A proline on a surface loop is the landmark of this site on an RGS domain-containing protein from Rhabditida. An aspartate, a serine and a leucine share its loop, and nearby helices add glutamates and another leucine, so a binder meets both nonpolar surface and negative charge.

Target sequence: MLYLFSPNEWNFVFDKVITDADGRAQFTKFLQSEYSEENILFWWAVQELRLSDSREQFERTVREMFETFIASDSPLAINIDHDTRMDIVERVDTKDPSTYPENIFDRAQAHVYRLMEKDCFSRFVHTQAYKDLAKRLNLPQTFNLNGRLTPR

Starting design, a 90-residue minibinder: GKLLELKRAVKALARDVIVFKNLRIAEYDEEFAEEIQELIEETKELVDEVKELAKKNPELKEDYEKALKYYEKYKKEFKEFREIFKKALQ

Folding the sequences together gives this model.
Amino acid sequence: MLYLFSPNEWNFVFDKVITDADGRAQFTKFLQSEYSEENILFWWAVQELRLSDSREQFERTVREMFETFIASDSPLAINIDHDTRMDIVERVDTKDPSTYPENIFDRAQAHVYRLMEKDCFSRFVHTQAYKDLAKRLNLPQTFNLNGRLTPR
Amino acid sequence: GKLLELKRAVKALARDVIVFKNLRIAEYDEEFAEEIQELIEETKELVDEVKELAKKNPELKEDYEKALKYYEKYKKEFKEFREIFKKALQ
């Protein structure tokens, strides 16, 4: 039985883990063992896309991300609904990269975030890697009256 | 089966090559490069095995050809970026 957190605490914990460089690395290793690492790789790539230095870099990165994560035959293709995929396909298949919207991957990113949060993360929190992370990041590990981690 | 093993190997190769080509010069790790080379060679064995299976089982041909396409793509990208790193580290 999983005794973890309220929904707000759950989202907060997940966010802390995947935004921390070490936490993200450990979660990625876990996802690799379940053959689903494309979700966190894509999620982080979208975070980095928002920090692009120029429109030209943005356009190149969008095309690379499309080929890697969106093209349905890619080995790292993410699992998203048909409408979300086709919206991206229609916007990238144009001949004019200047039309790529800045939010092109936002819906897909939200989708993989929910997949990871609701499914894979619930298993990750039972691993020793999570328990070590929770100690370092001052995150909850389990329910109990006297077992709460003290902040460091 | 062998097709699933091939797909998983190509996925692992894709992941490693993406990490590799995004390394900064200071992060270059020859041991990591050698691990990728080993994965390429191991994956080649799976490519050859699944090729023979696809001859006997036409329903596997399309998936085999897709996996082969991505294997060749990432093998090529690795070779190109490894050469870029060699020149930068001279």
């Amino acid at each position: 039985m999983l005794y973890l957190f309220s929904p707000n605490e759950w989202n907060f914990v997940f966010d802390k883990v995947i935004t921390d460089a070490d936490g993200r690395a450990q979660f990625t290793k876990f996802l690799q063992s379940e053959y689903s690492e494309e979700n966190i790789l894509f999620w982080w790539a979208v975070q980095e896309l928002r920090l692009s230095d120029s429109r030209e870099q943005f356009e190149r990165t969008v095309r690379e991300m499309f080929e890697t994560f969106i093209a349905s035959d890619s080995p790292l293709a993410i699992n998203i609904d048909h409408d979300t995929r086709m919206d991206i396909v229609e916007r990238v298949d144009t001949k004019d990269p200047s039309t790529y919207p800045e939010n092109i991957f936002d819906r897909a990113q939200a989708h993989v975030y929910r997949l990871m949060e609701k499914d894979c993360f619930s298993r990750f929190v039972h691993t020793q890697a999570y328990k070590d992370l929770a100690k370092r990041l001052n995150l909850p590990q389990t329910f109990n009256l006297n077992g709460r981690l003290t902040p460091r | 089966g062998k097709l699933l093993e091939l797909k998983r190997a190509v996925k692992a190769l894709a992941r490693d090559v993406i990490v590799f080509k995004n390394l900064r010069i200071a992060e270059y790790d020859e041991e990591f490069a050698e691990e990728i080379q080993e994965l390429i060679e191991e994956t080649k064995e799976l490519v050859d095995e699944v090729k023979e299976l696809a001859k006997k089982n036409p329903e596997l041909k399309e998936d085999y050809e897709k996996a082969l396409k991505y294997y060749e793509k990432y093998k090529k990208e690795f070779k190109e970026f490894r050469e870029i790193f060699k020149k930068a580290l001279q």

Every structure and binding outcome here comes from computation, not experiment.

From the binder's first helix, Arg8, Val10, Lys11, Ala14 and Arg15 reach the target. From its third, Lys66, Lys69 and Tyr70 gather at target Asp73, near the landmark Pro75. Each variant is made from the incumbent, the best design so far, and compared with it.

## Variant 1: Lys11→Leu and Arg15→Ala

Binder Lys11 hydrogen-bonds to the backbone of target Tyr35, forms a salt bridge with Glu38, and lies against Glu37, Pro75 and Leu76. Binder Arg15 pairs with target Glu37 and also touches Gln32 and Leu41. With both replaced, computed binding goes down sharply.

Leu11 keeps only target Glu37 and Leu76, and Ala15 only Leu41. The binder shifts, taking its Val10 off target Pro75 and bringing its Glu77 near the like-charged target Glu64. Lost polar anchoring is a likely cause, though the two mutations cannot be separated here.

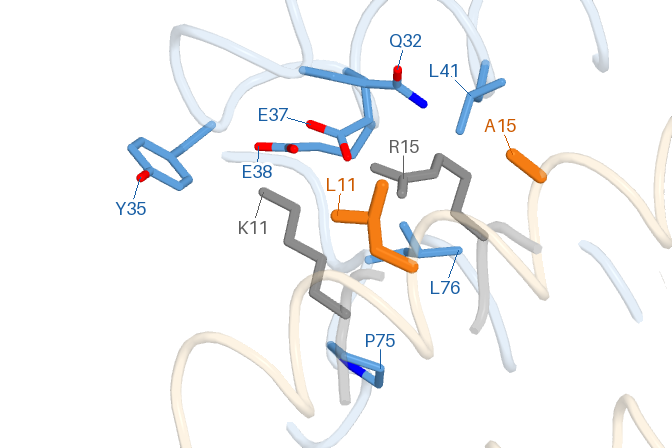
Lys11→Leu and Arg15→Ala, with old side chains in gray and new ones in orange, beside target residues in blue, including Tyr35, Glu37, Glu38 and Leu41. Throughout, dashed lines are the polar contacts of just the one model drawn; the description keeps to bonds found in a majority of the models.

## Variant 2: Lys11→His

Now only binder Lys11 changes, the partner of target Tyr35 and Glu38. Predicted binding is greatly reduced.

No reliable bound arrangement emerges. Histidine is shorter than lysine and mostly uncharged, so it probably cannot deliver a positive charge to Glu38 while reaching the Tyr35 backbone.

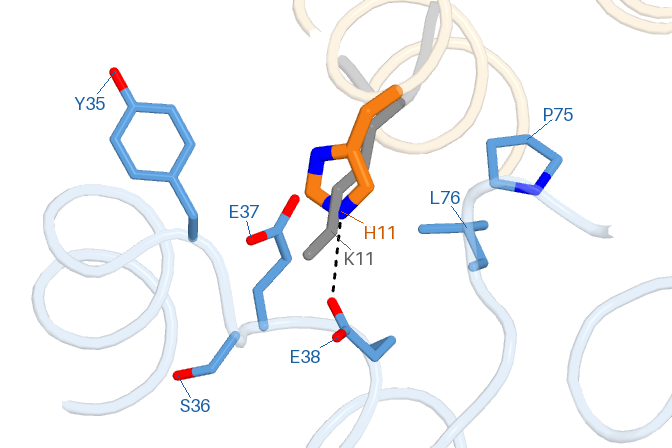
Lys11→His among target Tyr35, Glu37, Glu38, Pro75 and Leu76.

## Variant 3: Val10→Tyr and Arg15→Asp

Binder Val10 rests on target Pro75, while binder Arg15 offsets the charge of target Glu37. The modelled interface deteriorates.

Tyr10 still meets Pro75, and Asp15 hydrogen-bonds to target Gln32 but places a negative charge beside Glu37. Elsewhere, binder Ile18 settles against target Thr68 and binder Tyr70 bonds to the target Asp73 backbone, while binder Lys11 leaves Pro75. Charge repulsion plausibly outweighs the gains, although the bulk of Tyr10 may also cost something.

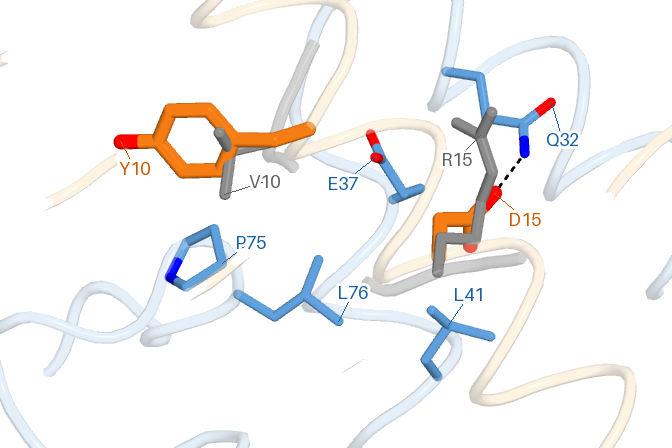
Val10→Tyr and Arg15→Asp with target Gln32, Glu37, Leu41 and Pro75.

## Variant 4: Lys11→Phe and Lys21→Trp

Aromatic rings replace two binder lysines: Lys11, which engages target Tyr35 and Glu38, and Lys21, which only grazes target Glu64. Computed binding drops steeply.

The variant cannot be placed on the target with confidence. The role of Trp21 is unknown, but the result agrees with the other mutations at position 11, none of which supplies lysine's charged tip.

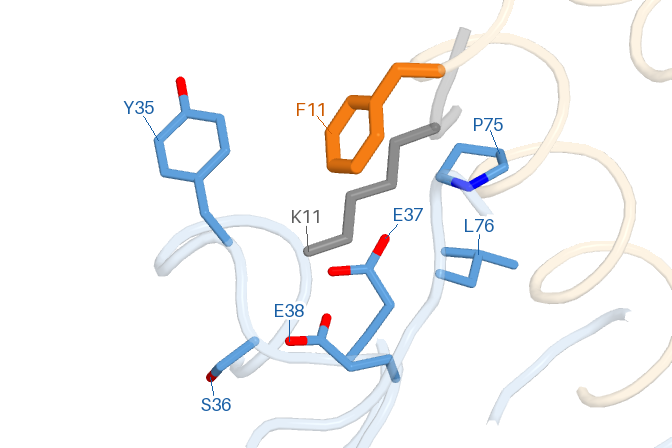
Lys11→Phe near target Tyr35, Glu37, Glu38 and Leu76.

## Variant 5: Arg8→Leu and Ala14→Phe

Binder Arg8 lies against target Tyr35, and the methyl group of binder Ala14 meets target Leu76. The pair of mutations leaves predicted binding much reduced.

There is no trustworthy complex from which to read new contacts. A phenyl ring may not fit where alanine sits, but the loss of Arg8 could matter too.

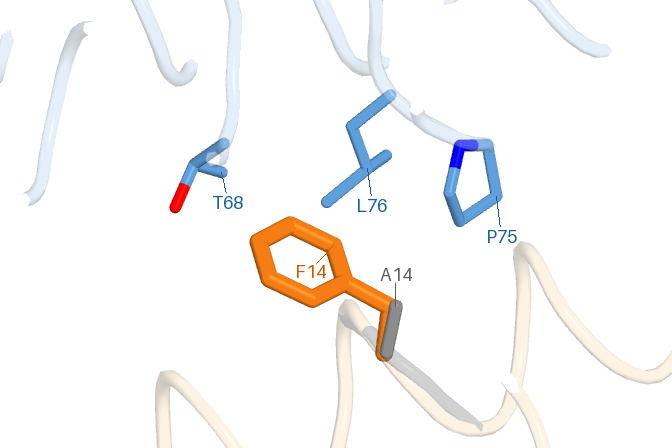
Ala14→Phe, laid onto the incumbent's pose, with target Thr68, Pro75 and Leu76.

## Variant 6: Leu89→Ala

Leu89, at the end of the binder's third helix, has no lasting contact with the target. Predicted binding is essentially unchanged, and the incumbent stays.

Ala89 makes no steady contact either, which presumably explains why trimming this side chain matters so little.

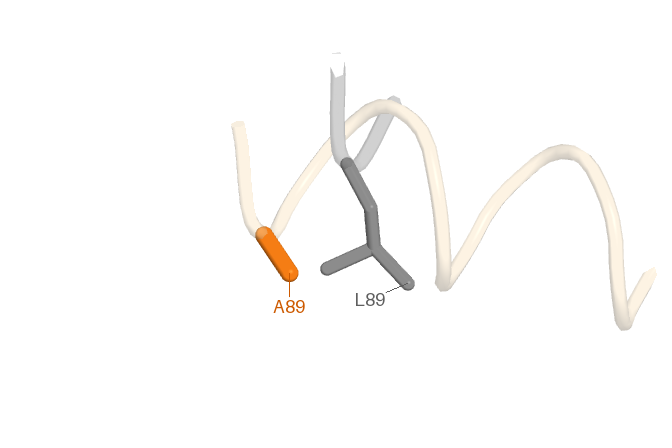
Leu89→Ala, with no target residue close enough to draw.

## Variant 7: Tyr74→Leu

Binder Tyr74, on the third helix, just brushes target Thr68 and Pro75. With leucine here, computed binding goes down.

Leu74 has no steady partner. Binder Lys66 and Lys69 both lose hold of target Asp73, although binder Arg15 gains a hydrogen bond to target Gln32. The tyrosine may help seat the third helix against the loop, so a light contact need not be a dispensable one.

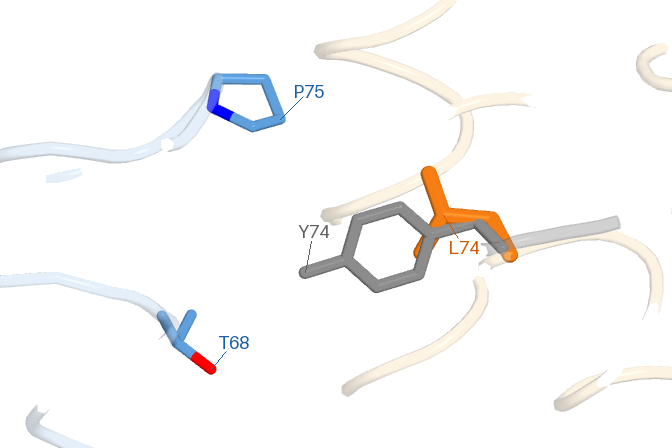
Tyr74→Leu opposite target Thr68 and Pro75.

## Variant 8: Ala14→Glu and Arg15→Glu

Binder Ala14 touches target Leu76, and its neighbor Arg15 spans target Gln32, Glu37 and Leu41. When both become glutamate, the modelled interface deteriorates severely.

The binder's placement is too uncertain to assign contacts. Chemistry suggests two problems: a charge pressed against nonpolar Leu76, and repulsion from Glu37 in place of a salt bridge.

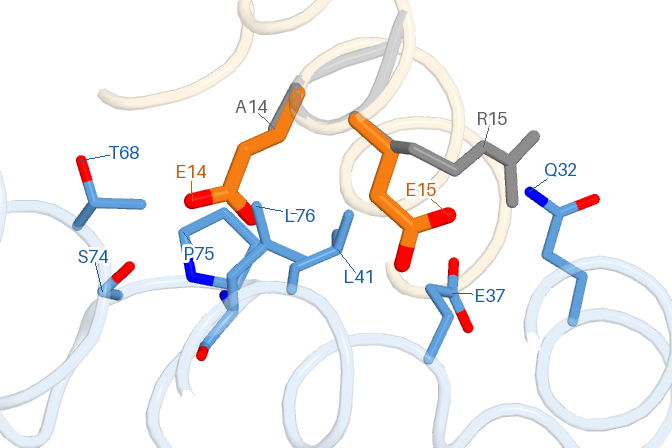
Ala14→Glu and Arg15→Glu, superimposed on the incumbent's pose, with target Gln32, Glu37, Leu41 and Leu76.

## Variant 9: Ile18→Val

Ile18, on the binder's first helix, makes only glancing contact with target Thr68 and Leu76. Predicted binding is improved, and this variant becomes the incumbent, carrying Val18 forward.

Valine, one carbon smaller, skims the same residues. The contacts do not explain the gain.

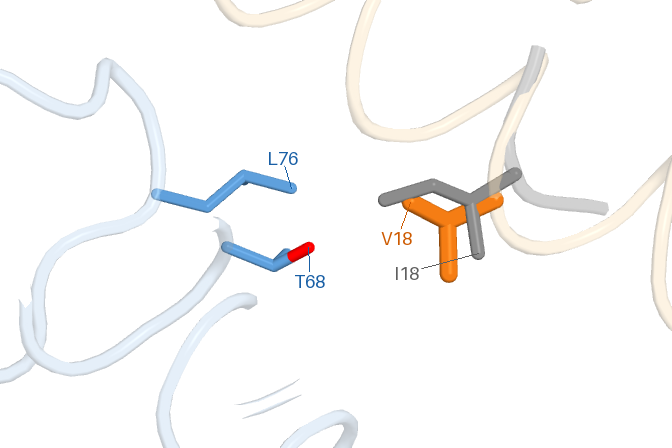
Ile18→Val beside target Thr68 and Leu76.

## Variant 10: Lys86→Ala

Binder Lys86 sits late in the third helix, without a consistent target partner. Computed binding holds about level, so the mutation is not kept.

Ala86 is equally uninvolved, suggesting that a positive charge this far from the acidic site adds little.

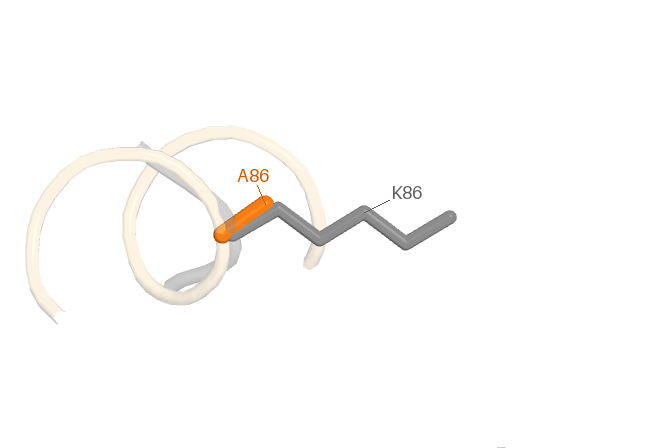
Lys86→Ala, with no target residue within drawing range.

## Variant 11: Lys69→Arg and Tyr70→Phe

Binder Lys69 forms a salt bridge with target Asp73. Binder Tyr70 hydrogen-bonds to that aspartate and lies along it, Ser74 and Pro75. The two mutations leave predicted binding about the same, and the incumbent stands.

Arg69 preserves the salt bridge, while Phe70 keeps the packing without the hydrogen bond. The ring seems to matter more than its hydroxyl, unless arginine masks a loss.

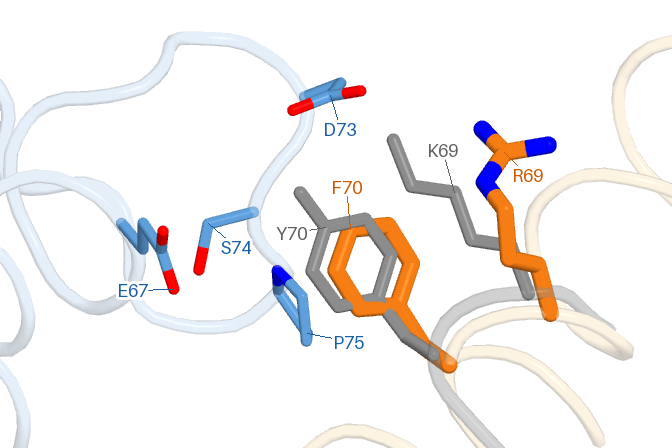
Lys69→Arg and Tyr70→Phe with target Asp73, Ser74 and Pro75.

## Variant 12: Val10→Phe and Val19→Ile

Two binder valines grow: Val10, which sits on target Pro75, and Val19, which scarcely reaches target Leu41. Computed binding goes down.

Phe10 stays on Pro75, but binder Lys11 loses its contact there, as it does in the Tyr10 variant. Ile19 only skims target Thr28 and Leu41. A large ring at position 10 may nudge Lys11 away from the loop, though neither variant tests that alone.

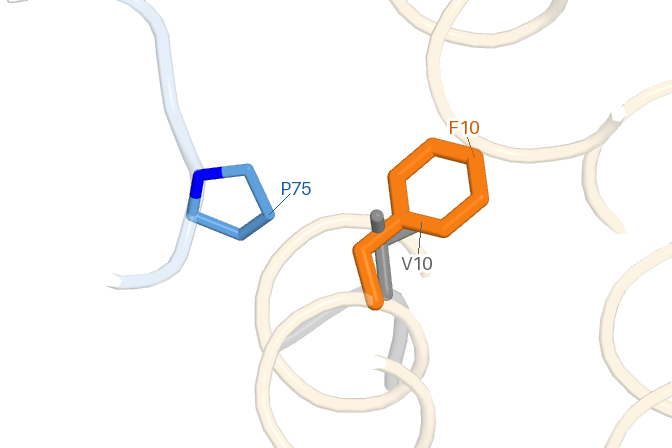
Val10→Phe against target Pro75.

## Variant 13: Tyr70→Asn and Tyr74→Leu

Binder Tyr70 covers the target loop from Asp73 to Pro75, and binder Tyr74 lightly touches target Thr68 and Pro75. Without these rings, predicted binding is reduced.

Asn70 bonds to the Asp73 backbone but packs only against Pro75, and Leu74 again finds no lasting partner. Because Tyr74→Leu is already unfavorable by itself, the share due to Asn70 is unclear.

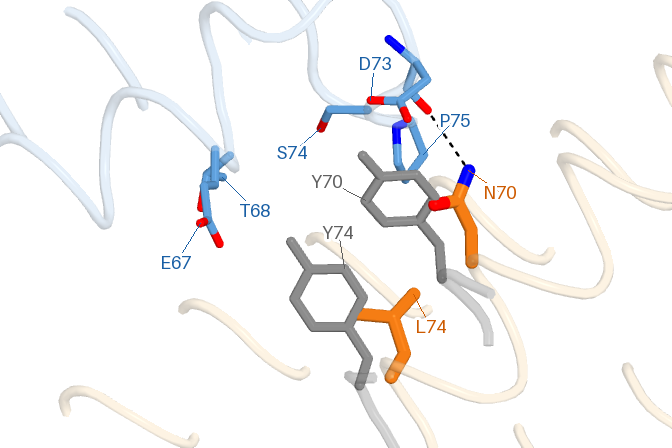
Tyr70→Asn and Tyr74→Leu facing target Thr68, Asp73, Ser74 and Pro75.

## Variant 14: Ala14→Leu and Val19→Ile

In the incumbent, binder Ala14 nestles against target Pro75 and Leu76, and binder Val19 is at the fringe of target Leu41. Enlarging both makes the modelled interface deteriorate.

Leu14 keeps alanine's partners, and Ile19 now rests on Leu41. Binder Tyr70 and Tyr74 gain hydrogen bonds to the target's Glu67 backbone and Thr68, respectively, but binder Val10 comes off Pro75. Crowding at position 14 would fit the phenylalanine and glutamate variants, yet Ile19 also appears in another unfavorable pair, so either mutation could be responsible.

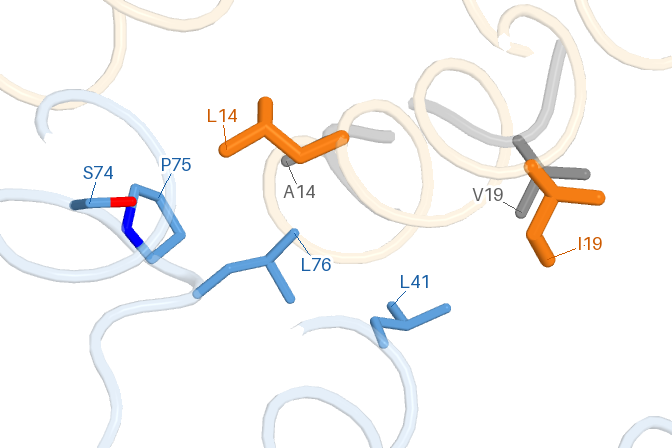
Ala14→Leu and Val19→Ile with target Leu41, Pro75 and Leu76.

## Variant 15: Arg15→Phe and Asn22→Ser

Binder Arg15 touches target Gln32 and Leu41 and forms its salt bridge with Glu37, whereas binder Asn22 has no regular partner. Computed binding goes up, and both mutations pass into the new incumbent.

Phe15 lies against target Thr28, Glu37 and Leu41, and binder Val18 now meets Leu41 too. Ser22 makes no steady contact. Nonpolar packing around Leu41 probably more than repays the lost salt bridge, something alanine and the acids are poorly suited to do. That points to Phe15, although no variant isolates it.

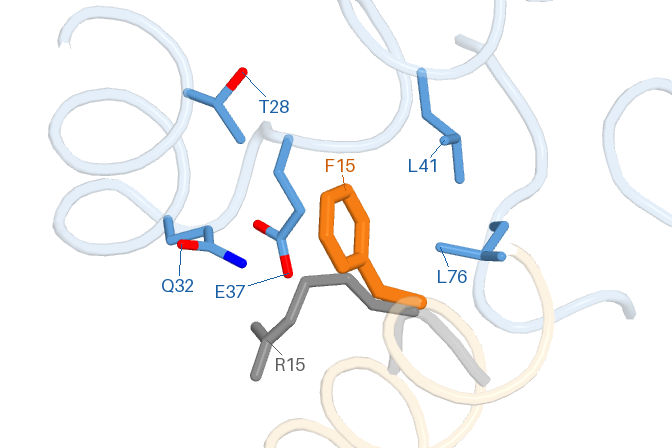
Arg15→Phe among target Thr28, Gln32, Glu37 and Leu41.

## Variant 16: Asp63→Glu

Asp63, on the binder's third helix, makes no persistent contact with the target. Predicted binding is practically unchanged, and the incumbent is retained.

Glu63 keeps the same charge and likewise finds no partner, so the interface probably registers little difference.

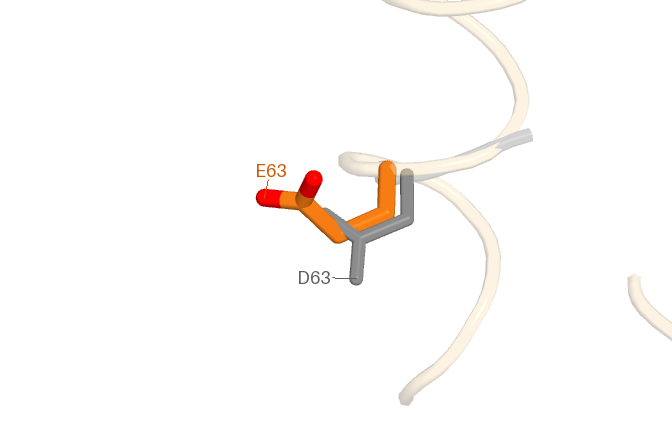
Asp63→Glu, with no target residue near enough to show.

## What this target wants

The best design overall is variant 15, which combines Arg15→Phe, Ile18→Val and Asn22→Ser. Its predicted binding is greatly improved over the start, and its interface is modelled with confidence.

Final sequence: GKLLELKRAVKALAFDVVVFKSLRIAEYDEEFAEEIQELIEETKELVDEVKELAKKNPELKEDYEKALKYYEKYKKEFKEFREIFKKALQ

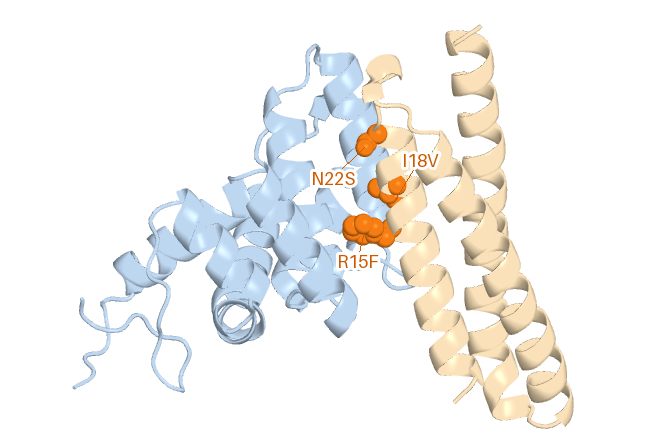
The whole final complex, with the target in pale blue, the binder in pale orange and the side chains that differ from the start as orange spheres.

The predictions most clearly favor lysine at binder position 11, joining the target's Tyr35 backbone and Glu38. Around it they favor compact nonpolar residues, with binder Val10 on target Pro75 and binder Ala14 on target Leu76. Binder Phe15 and Val18 cover target Leu41. At the edges, binder Arg8 rests on target Tyr35 and binder Lys21 pairs with target Glu64, though neither is tested alone.

On the binder's third helix, the predictions favor a positive residue at 69 for target Asp73, an aromatic ring at 70 along the loop, and tyrosine over leucine at 74. The mutations tried at 63, 86 and 89 make little difference. The predictions argue against replacing Lys11 and, on the less direct evidence of paired mutations, against acids at 14 or 15, bulky side chains at 10 or 14, and isoleucine at 19.